Side-chain swaps in an antibody Fv against an eCIS core domain-containing protein

The target was an eCIS core domain-containing protein from Gammaproteobacteria, possibly a single domain of it, and the binder was an antibody Fv.

Target sequence: MYQEEQEPAPMPVQRKNNTGLPDHIKAGVEHLSGMSMDHVRVSYNSPRPAQLNAHAYAQGNRILMAPGQAHHVAHEAWHVVQQAQGRVAPTTQFAGQAINDSPALEREADVMGAKAASVGRGLV

Starting Fv: VH: QVQLQQSGPRLVRPSQTLSLTCAISGDSISSGIAFWSWIRQSPSRGLEWLGRTLVSPYASNYYAVSVKSRITVNPDTSRNQFTLQLNSVTPEDTALYYCARSSSSPFEPDAFAYWGQGTLVTVSS VL: QSALTQPASVSGSPGQSITISCTGTSSDVEGLDSVSWYQQHPDKAPKVLLYDASKRPSGVSSRFSGSKSGNTASLTISGLQAEDQADYHCSSVAKGRRYVFGGGTKLTVL

Backbone model:
Amino acid sequence: MYQEEQEPAPMPVQRKNNTGLPDHIKAGVEHLSGMSMDHVRVSYNSPRPAQLNAHAYAQGNRILMAPGQAHHVAHEAWHVVQQAQGRVAPTTQFAGQAINDSPALEREADVMGAKAASVGRGLV
Amino acid sequence: QVQLQQSGPRLVRPSQTLSLTCAISGDSISSGIAFWSWIRQSPSRGLEWLGRTLVSPYASNYYAVSVKSRITVNPDTSRNQFTLQLNSVTPEDTALYYCARSSSSPFEPDAFAYWGQGTLVTVSS
Amino acid sequence: QSALTQPASVSGSPGQSITISCTGTSSDVEGLDSVSWYQQHPDKAPKVLLYDASKRPSGVSSRFSGSKSGNTASLTISGLQAEDQADYHCSSVAKGRRYVFGGGTKLTVL
Repeated sequence: MYQEEQEPAPMPVQRKNNTGLPDHIKAGVEHLSGMSMDHVRVSYNSPRPAQLNAHAYAQGNRILMAPGQAHHVAHEAWHVVQQAQGRVAPTTQFAGQAINDSPALEREADVMGAKAASVGRGLV
Repeated sequence: QVQLQQSGPRLVRPSQTLSLTCAISGDSISSGIAFWSWIRQSPSRGLEWLGRTLVSPYASNYYAVSVKSRITVNPDTSRNQFTLQLNSVTPEDTALYYCARSSSSPFEPDAFAYWGQGTLVTVSS
Repeated sequence: QSALTQPASVSGSPGQSITISCTGTSSDVEGLDSVSWYQQHPDKAPKVLLYDASKRPSGVSSRFSGSKSGNTASLTISGLQAEDQADYHCSSVAKGRRYVFGGGTKLTVL
């Protein structure tokens, strides 16, 4: 965890969105999928994706983003949708971890992630 | 291929509950990718979306603000159908009611692409 | 009135092009990011013509096209035919994950 010395004193926090997803991404993904994303947690600046030779990945309710990759979080949020829909099965293995590398699911995540970001701006 | 068949009463008295059913053929209500909506139409308000449901993990229903306190949209997976219940109706709820399907799939239009035949419901003493 | 404003009526002659506008009048429909258009003949359910402002579902004639600029979406019908005489509705997502429809436009083909 990185801590900035210039952070202002903590304000009282309303705990409406504790996921780490930007509000418009969360709203867009929820709108397009019909699923609540309240259970999702994002870790930014994680070393874990590099261990899988990846920039980011989603597993269950967790999204892990390598440093500098935060702009792809909508894509990973859609992988959480795909996993919840029961559409993700292992296709290969890397570093002892079961991996799904389906080109069709990746293309869908690109399309739906971009759409979620766009439509979500009008929802918040 | 997808067809939506509506049924329900055409006359409802004020303060009663309006109940309509939409039966689905050519698709499963449990697909996890389809949204099932109710939309009504009147001369004074035009088309008005009322609410939607989805059968999926973590699913959330959404309702129009104007009816949110009075409406329920429920799936019935055993009969492959979904229902509208609108409580405490007034004459202002007189309208032609439609059920409709839309989709969360990127391979299908993001729009109400399939509609039921419509049911004209009159709310009158 | 609706958060989406359409002209009440438009008319055109066979073979001409016409455009129907759909303008967001409320911050609830800012950007018009998910606009769809529907054609409705008398006593029929609406039929989707366009989604995402400009995309056509399979089976919809290329005479129907759409665009968006700012808070206004447009449906253009080229090569007007008598069968195009109908009501036309726009729709958009709105804040709170609601859908809203425009008031509708009656197209008369003269």

The site centred on two stretches of the target, each running from a helix into a loop: Glu30 to His39, and Val111 to Val124. Ala84, on another helix, also lay within it.

Binder residues carry the prefix H: for the heavy chain or L: for the light chain, and target residues carry none. Numbering is sequential along each chain and follows no antibody scheme. Each candidate was made from, and compared with, the best design so far, called the incumbent. All structures and binding effects were model predictions, and experiments might show otherwise.

1. The L:V93S variant's predicted grip on the target was looser than that of the starting Fv. L:Val93, in CDR-L3, had rested against His31, and with serine there the complex could not be modelled reliably. A small polar side chain probably made a poor substitute for valine's nonpolar surface beside the histidine. The starting Fv remained the incumbent.

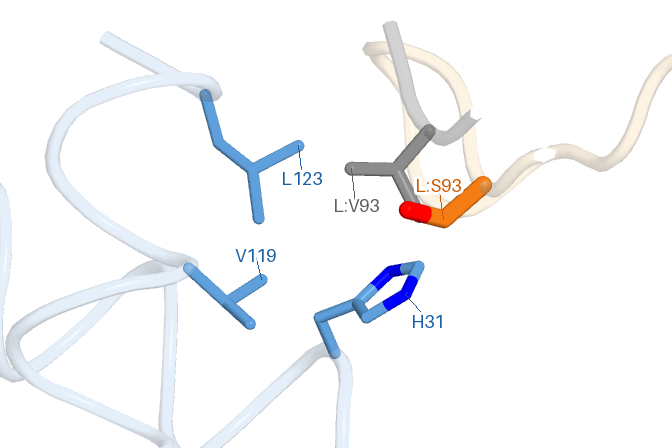
L:V93S with His31, Val119 and Leu123, showing the old side chain in gray, the new one in orange and target residues in blue. Here and below, any dashes link polar atoms that lie close in one sampled model; the description keeps to bonds found in a majority of the models.

2. With H:S60I engineered into the binder, the target was predicted to find it a far tighter partner. H:Ser60, in CDR-H2, had made a backbone-to-backbone hydrogen bond with Gly34. Isoleucine kept that bond and added side-chain contact with Glu30, Gly34, Met35 and Ser36. Its branched hydrocarbon presumably covered surface that serine had been too small to reach. This candidate became the incumbent.

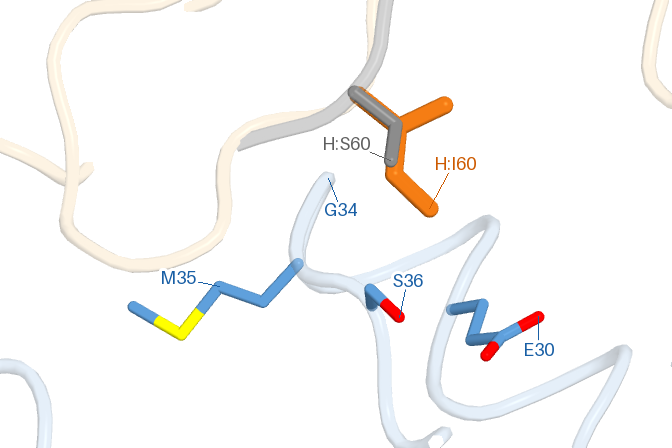
H:S60I with the target's Glu30, Gly34, Met35 and Ser36.

3. In the model, H:G32R seemed neutral for binding. H:Gly32, in CDR-H1, had only grazed Gln85. Arginine lay against that residue, made a hydrogen bond to it involving the backbone, and bonded to the backbone of Ala84. The cost of ordering and desolvating a long, charged side chain may have cancelled these additions. The swap was not kept.

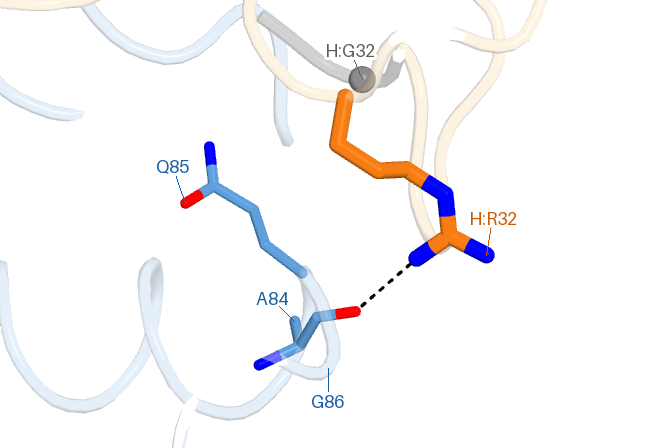
H:G32R with the target's Ala84, Gln85 and Gly86.

4. With L:R97G in place, the binder outperformed the incumbent in predicted binding. L:Arg97, in CDR-L3, had touched Ala27, Glu30 and Leu123 and formed a salt bridge with Glu30. Glycine merely brushed His31 and Leu123, but neighbouring L:Gly96 gained a main-chain hydrogen bond with the backbone of Leu123. A less bulky, more flexible loop may have settled into a fit worth more than the salt bridge. The swap was carried forward.

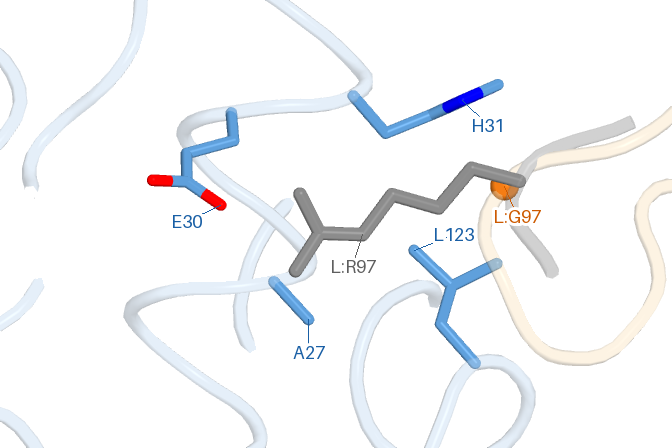
L:R97G with the target's Ala27, Glu30, His31 and Leu123.

5. The computed effect of H:Y58K on binding was strongly negative. H:Tyr58, in CDR-H2, had paired its backbone with that of Ser36 while leaning on Ser36 and His39. The lysine candidate yielded no dependable bound structure. Lysine could in principle have made the same backbone bond, so the missing aromatic ring was the likelier cause. The incumbent stood.

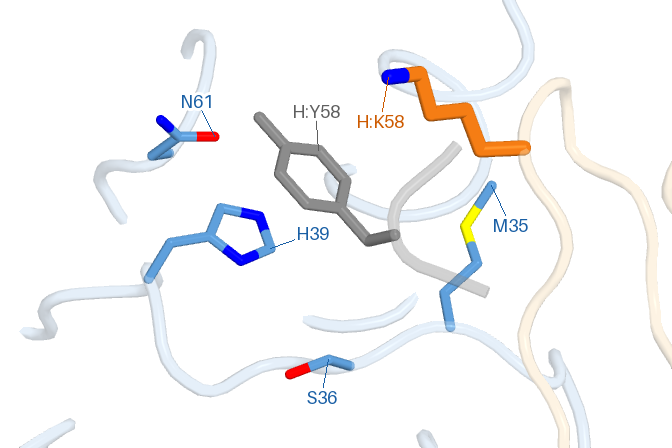
H:Y58K laid onto the incumbent's pose, with the target's Met35, Ser36, His39 and Asn61.

6. The L:G96Y variant's modelled hold on the target was far looser than the incumbent's. L:Gly96 had supplied the CDR-L3 backbone bond to Leu123, and with tyrosine there the binder's placement became uncertain. Glycine can adopt backbone angles that are unfavorable for other residues, so tyrosine may have distorted the loop or simply lacked room. Glycine was retained.

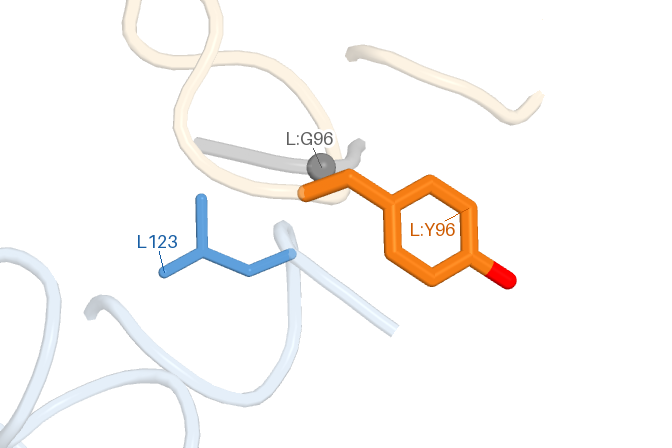
L:G96Y laid onto the incumbent's pose, with the target's Leu123.

7. Building in H:S56M was predicted to give the target a far looser partner. H:Ser56, in CDR-H2, had sat against Met35. No trustworthy arrangement emerged for the methionine candidate, so its contacts could not be read. The longer side chain plausibly crowded a place where the loop already ran close to the target. The swap was dropped.

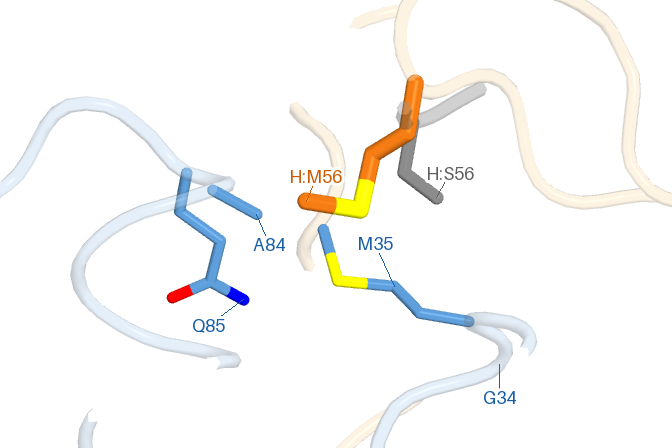
H:S56M laid onto the incumbent's pose, with the target's Gly34, Met35, Ala84 and Gln85.

8. By prediction, H:R52Y seemed to hurt binding severely. H:Arg52, in CDR-H2, had donated a hydrogen bond to the backbone of His31, and the tyrosine candidate could not be positioned with any certainty. A rigid phenol probably could not reproduce the reach and geometry with which arginine met the backbone carbonyl. The incumbent was unchanged.

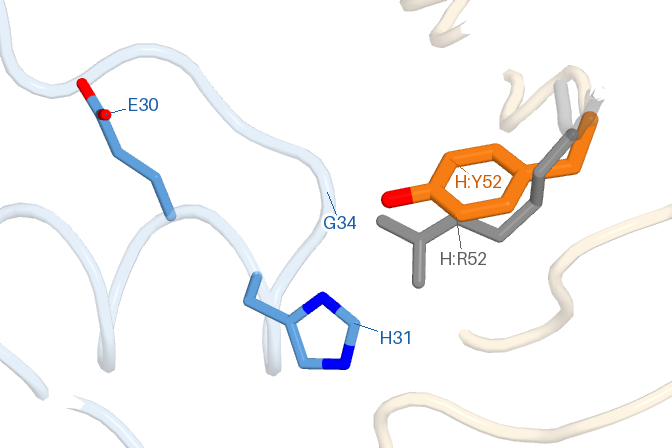
H:R52Y laid onto the incumbent's pose, with the target's Glu30, His31 and Gly34.

9. Carrying H:F35Y, the binder fell far short of the incumbent in computed binding. H:Phe35, in CDR-H1, had lain against Ser33 and Gly34, where the helix gave way to the loop. Tyrosine added only a hydroxyl, yet left the binding mode unresolved. That group may have found neither space nor a hydrogen-bond partner. Phenylalanine stayed.

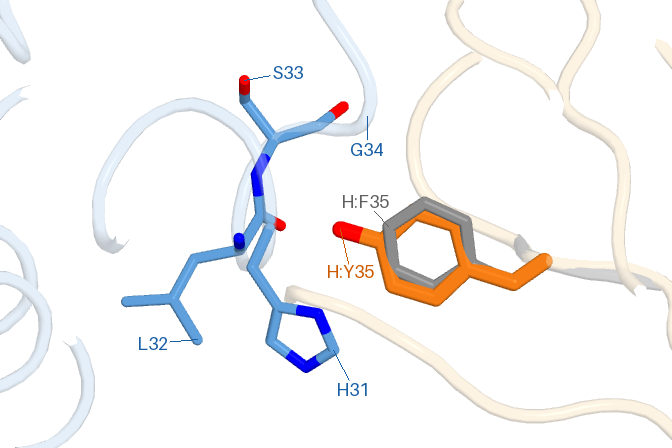
H:F35Y laid onto the incumbent's pose, with the target's His31, Leu32, Ser33 and Gly34.

10. The predicted effect of H:D110N on binding was negative. H:Asp110, in CDR-H3, had pressed against Lys115 and formed a salt bridge with it. Asparagine scarcely reached the lysine, and L:Val93 also lost contact with Leu123. Because the amide preserved aspartate's approximate shape, the result pointed to the charge as the useful feature. The candidate was set aside.

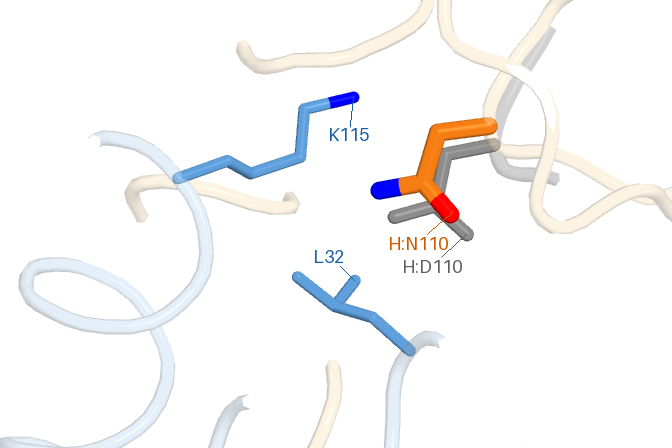
H:D110N with the target's Leu32 and Lys115.

11. The H:L54S variant's computed grip was tighter than the incumbent's. H:Leu54, in CDR-H2, had rested on Gly34, which serine only skimmed, and H:Ile60 lost its packing against Gly34 too. In exchange, H:Ser56 gained a hydrogen bond to the backbone of Gly34, and the framework residue H:Tyr62 gained one to the backbone of His31. Removing bulk apparently let these neighbours align with the target's main chain. This candidate became the incumbent.

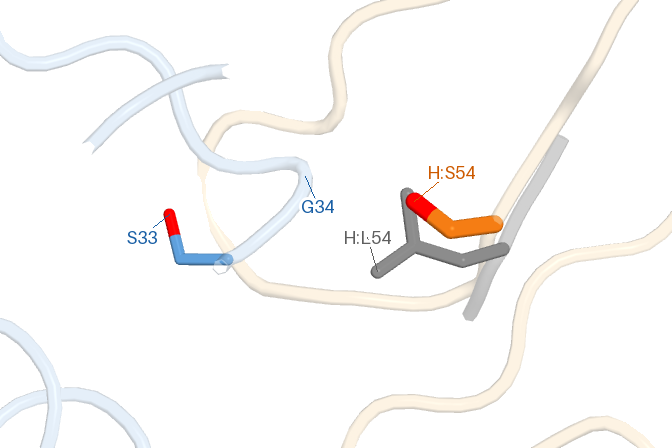
H:L54S with the target's Ser33 and Gly34.

12. With L:E30R introduced, the target was expected to find the binder an essentially unchanged partner. L:Glu30, in CDR-L1, had made no lasting contact, whereas arginine hydrogen-bonded to the backbone of Val124. Elsewhere H:Pro57 met Ala84 and H:Ile60 regained its packing against Gly34. However, H:Ile60 drew away from the target's Glu30 and Ser36, and L:Lys95 from Leu123. Gains and losses seemingly balanced, and the swap was not adopted.

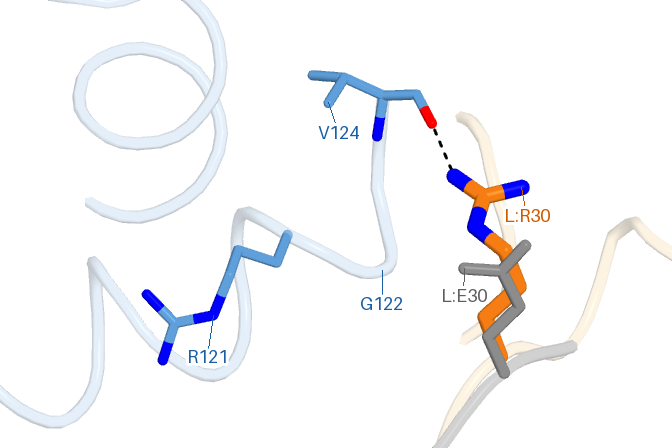
L:E30R with the target's Arg121, Gly122 and Val124.

13. As modelled, L:A94R appeared neither to help nor to hurt binding. L:Ala94, in CDR-L3, had made only glancing contact with Gly122 and Leu123, and arginine did no more, suggesting that this side chain contributed little to the interface. H:Ile33 picked up contacts with Ser33 and Trp78, without evident benefit. The incumbent kept its alanine.

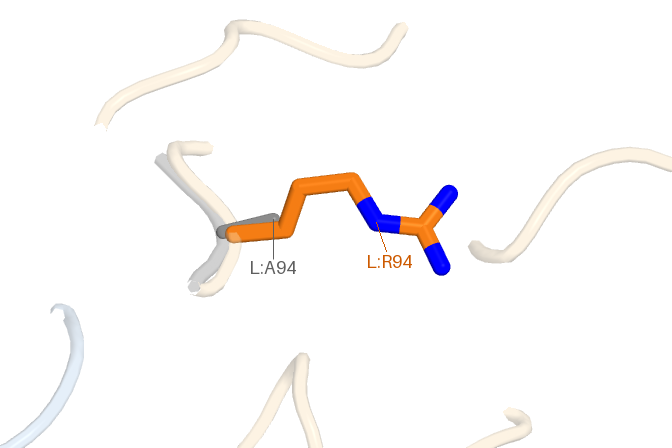
L:A94R, with no target residue near enough to be drawn.

14. With L:A94E in place, the binder roughly matched the incumbent in predicted binding. Like alanine, glutamate stayed at the fringe of Gly122 and Leu123. A hydrogen bond from L:Asp33 to Ser118 disappeared at no apparent cost. Tolerance of either charge suggested that the side chain at L:94 faced mostly solvent. The swap was not carried forward.

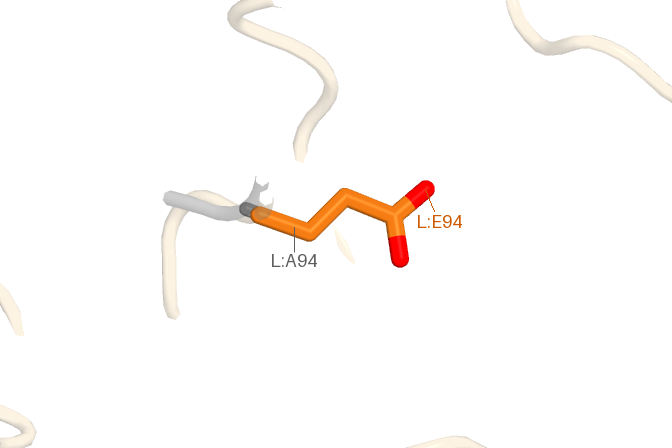
L:A94E, with no target residue within drawing range.

15. The modelled effect of L:D28N on binding was neutral. L:Asp28, in CDR-L1, had been in marginal contact with Gly122, and asparagine made no persistent contact. Unlike H:Asp110, this aspartate had no salt bridge with the target to lose, which probably explained the tolerance. The incumbent remained.

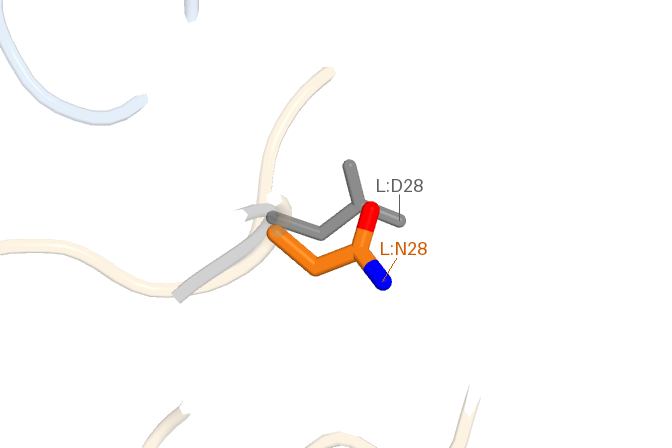
L:D28N, with no target residue close enough to be shown.

The best design overall was candidate 11, which combined H:S60I, L:R97G and H:L54S. It ranked far above the starting Fv in predicted binding, and its interface was modelled with confidence.

Final Fv: VH: QVQLQQSGPRLVRPSQTLSLTCAISGDSISSGIAFWSWIRQSPSRGLEWLGRTSVSPYAINYYAVSVKSRITVNPDTSRNQFTLQLNSVTPEDTALYYCARSSSSPFEPDAFAYWGQGTLVTVSS VL: QSALTQPASVSGSPGQSITISCTGTSSDVEGLDSVSWYQQHPDKAPKVLLYDASKRPSGVSSRFSGSKSGNTASLTISGLQAEDQADYHCSSVAKGGRYVFGGGTKLTVL

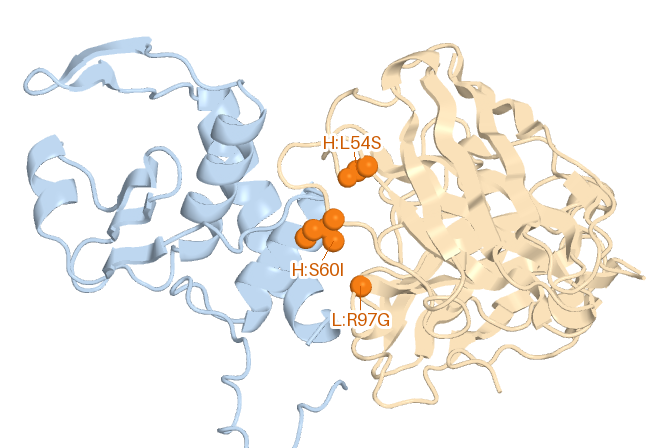
The whole final complex, with the target in pale blue, the binder in pale orange and the side chains that differ from the start as orange spheres.

The predictions favored a binder that followed the target's backbone closely from His31 to Ser36. CDR-H2 carried much of this recognition, with arginine at H:52 as a hydrogen-bond donor, small serines at H:54 and H:56, an aromatic ring at H:58 and a branched hydrophobic side chain at H:60. H:Phe35, H:Tyr62 and H:Ser104 met the same stretch. In CDR-L3, the preference was for nonpolar valine at L:93, against His31 and Leu123, and for glycines at L:96 and L:97. Lys115 called for a negative charge at H:110 and also paired with L:Asp52, which was never varied.

The changes to avoid, by these predictions, were added bulk at H:56 or L:96, tyrosine at H:35 or H:52, lysine at H:58, serine at L:93 and loss of the charge at H:110. Altering charge at the peripheral positions H:32, L:28, L:30 and L:94 made little difference. On this target, the models favored side chains sized to allow close packing and hydrogen bonds to the backbone, even where that meant giving up an existing contact.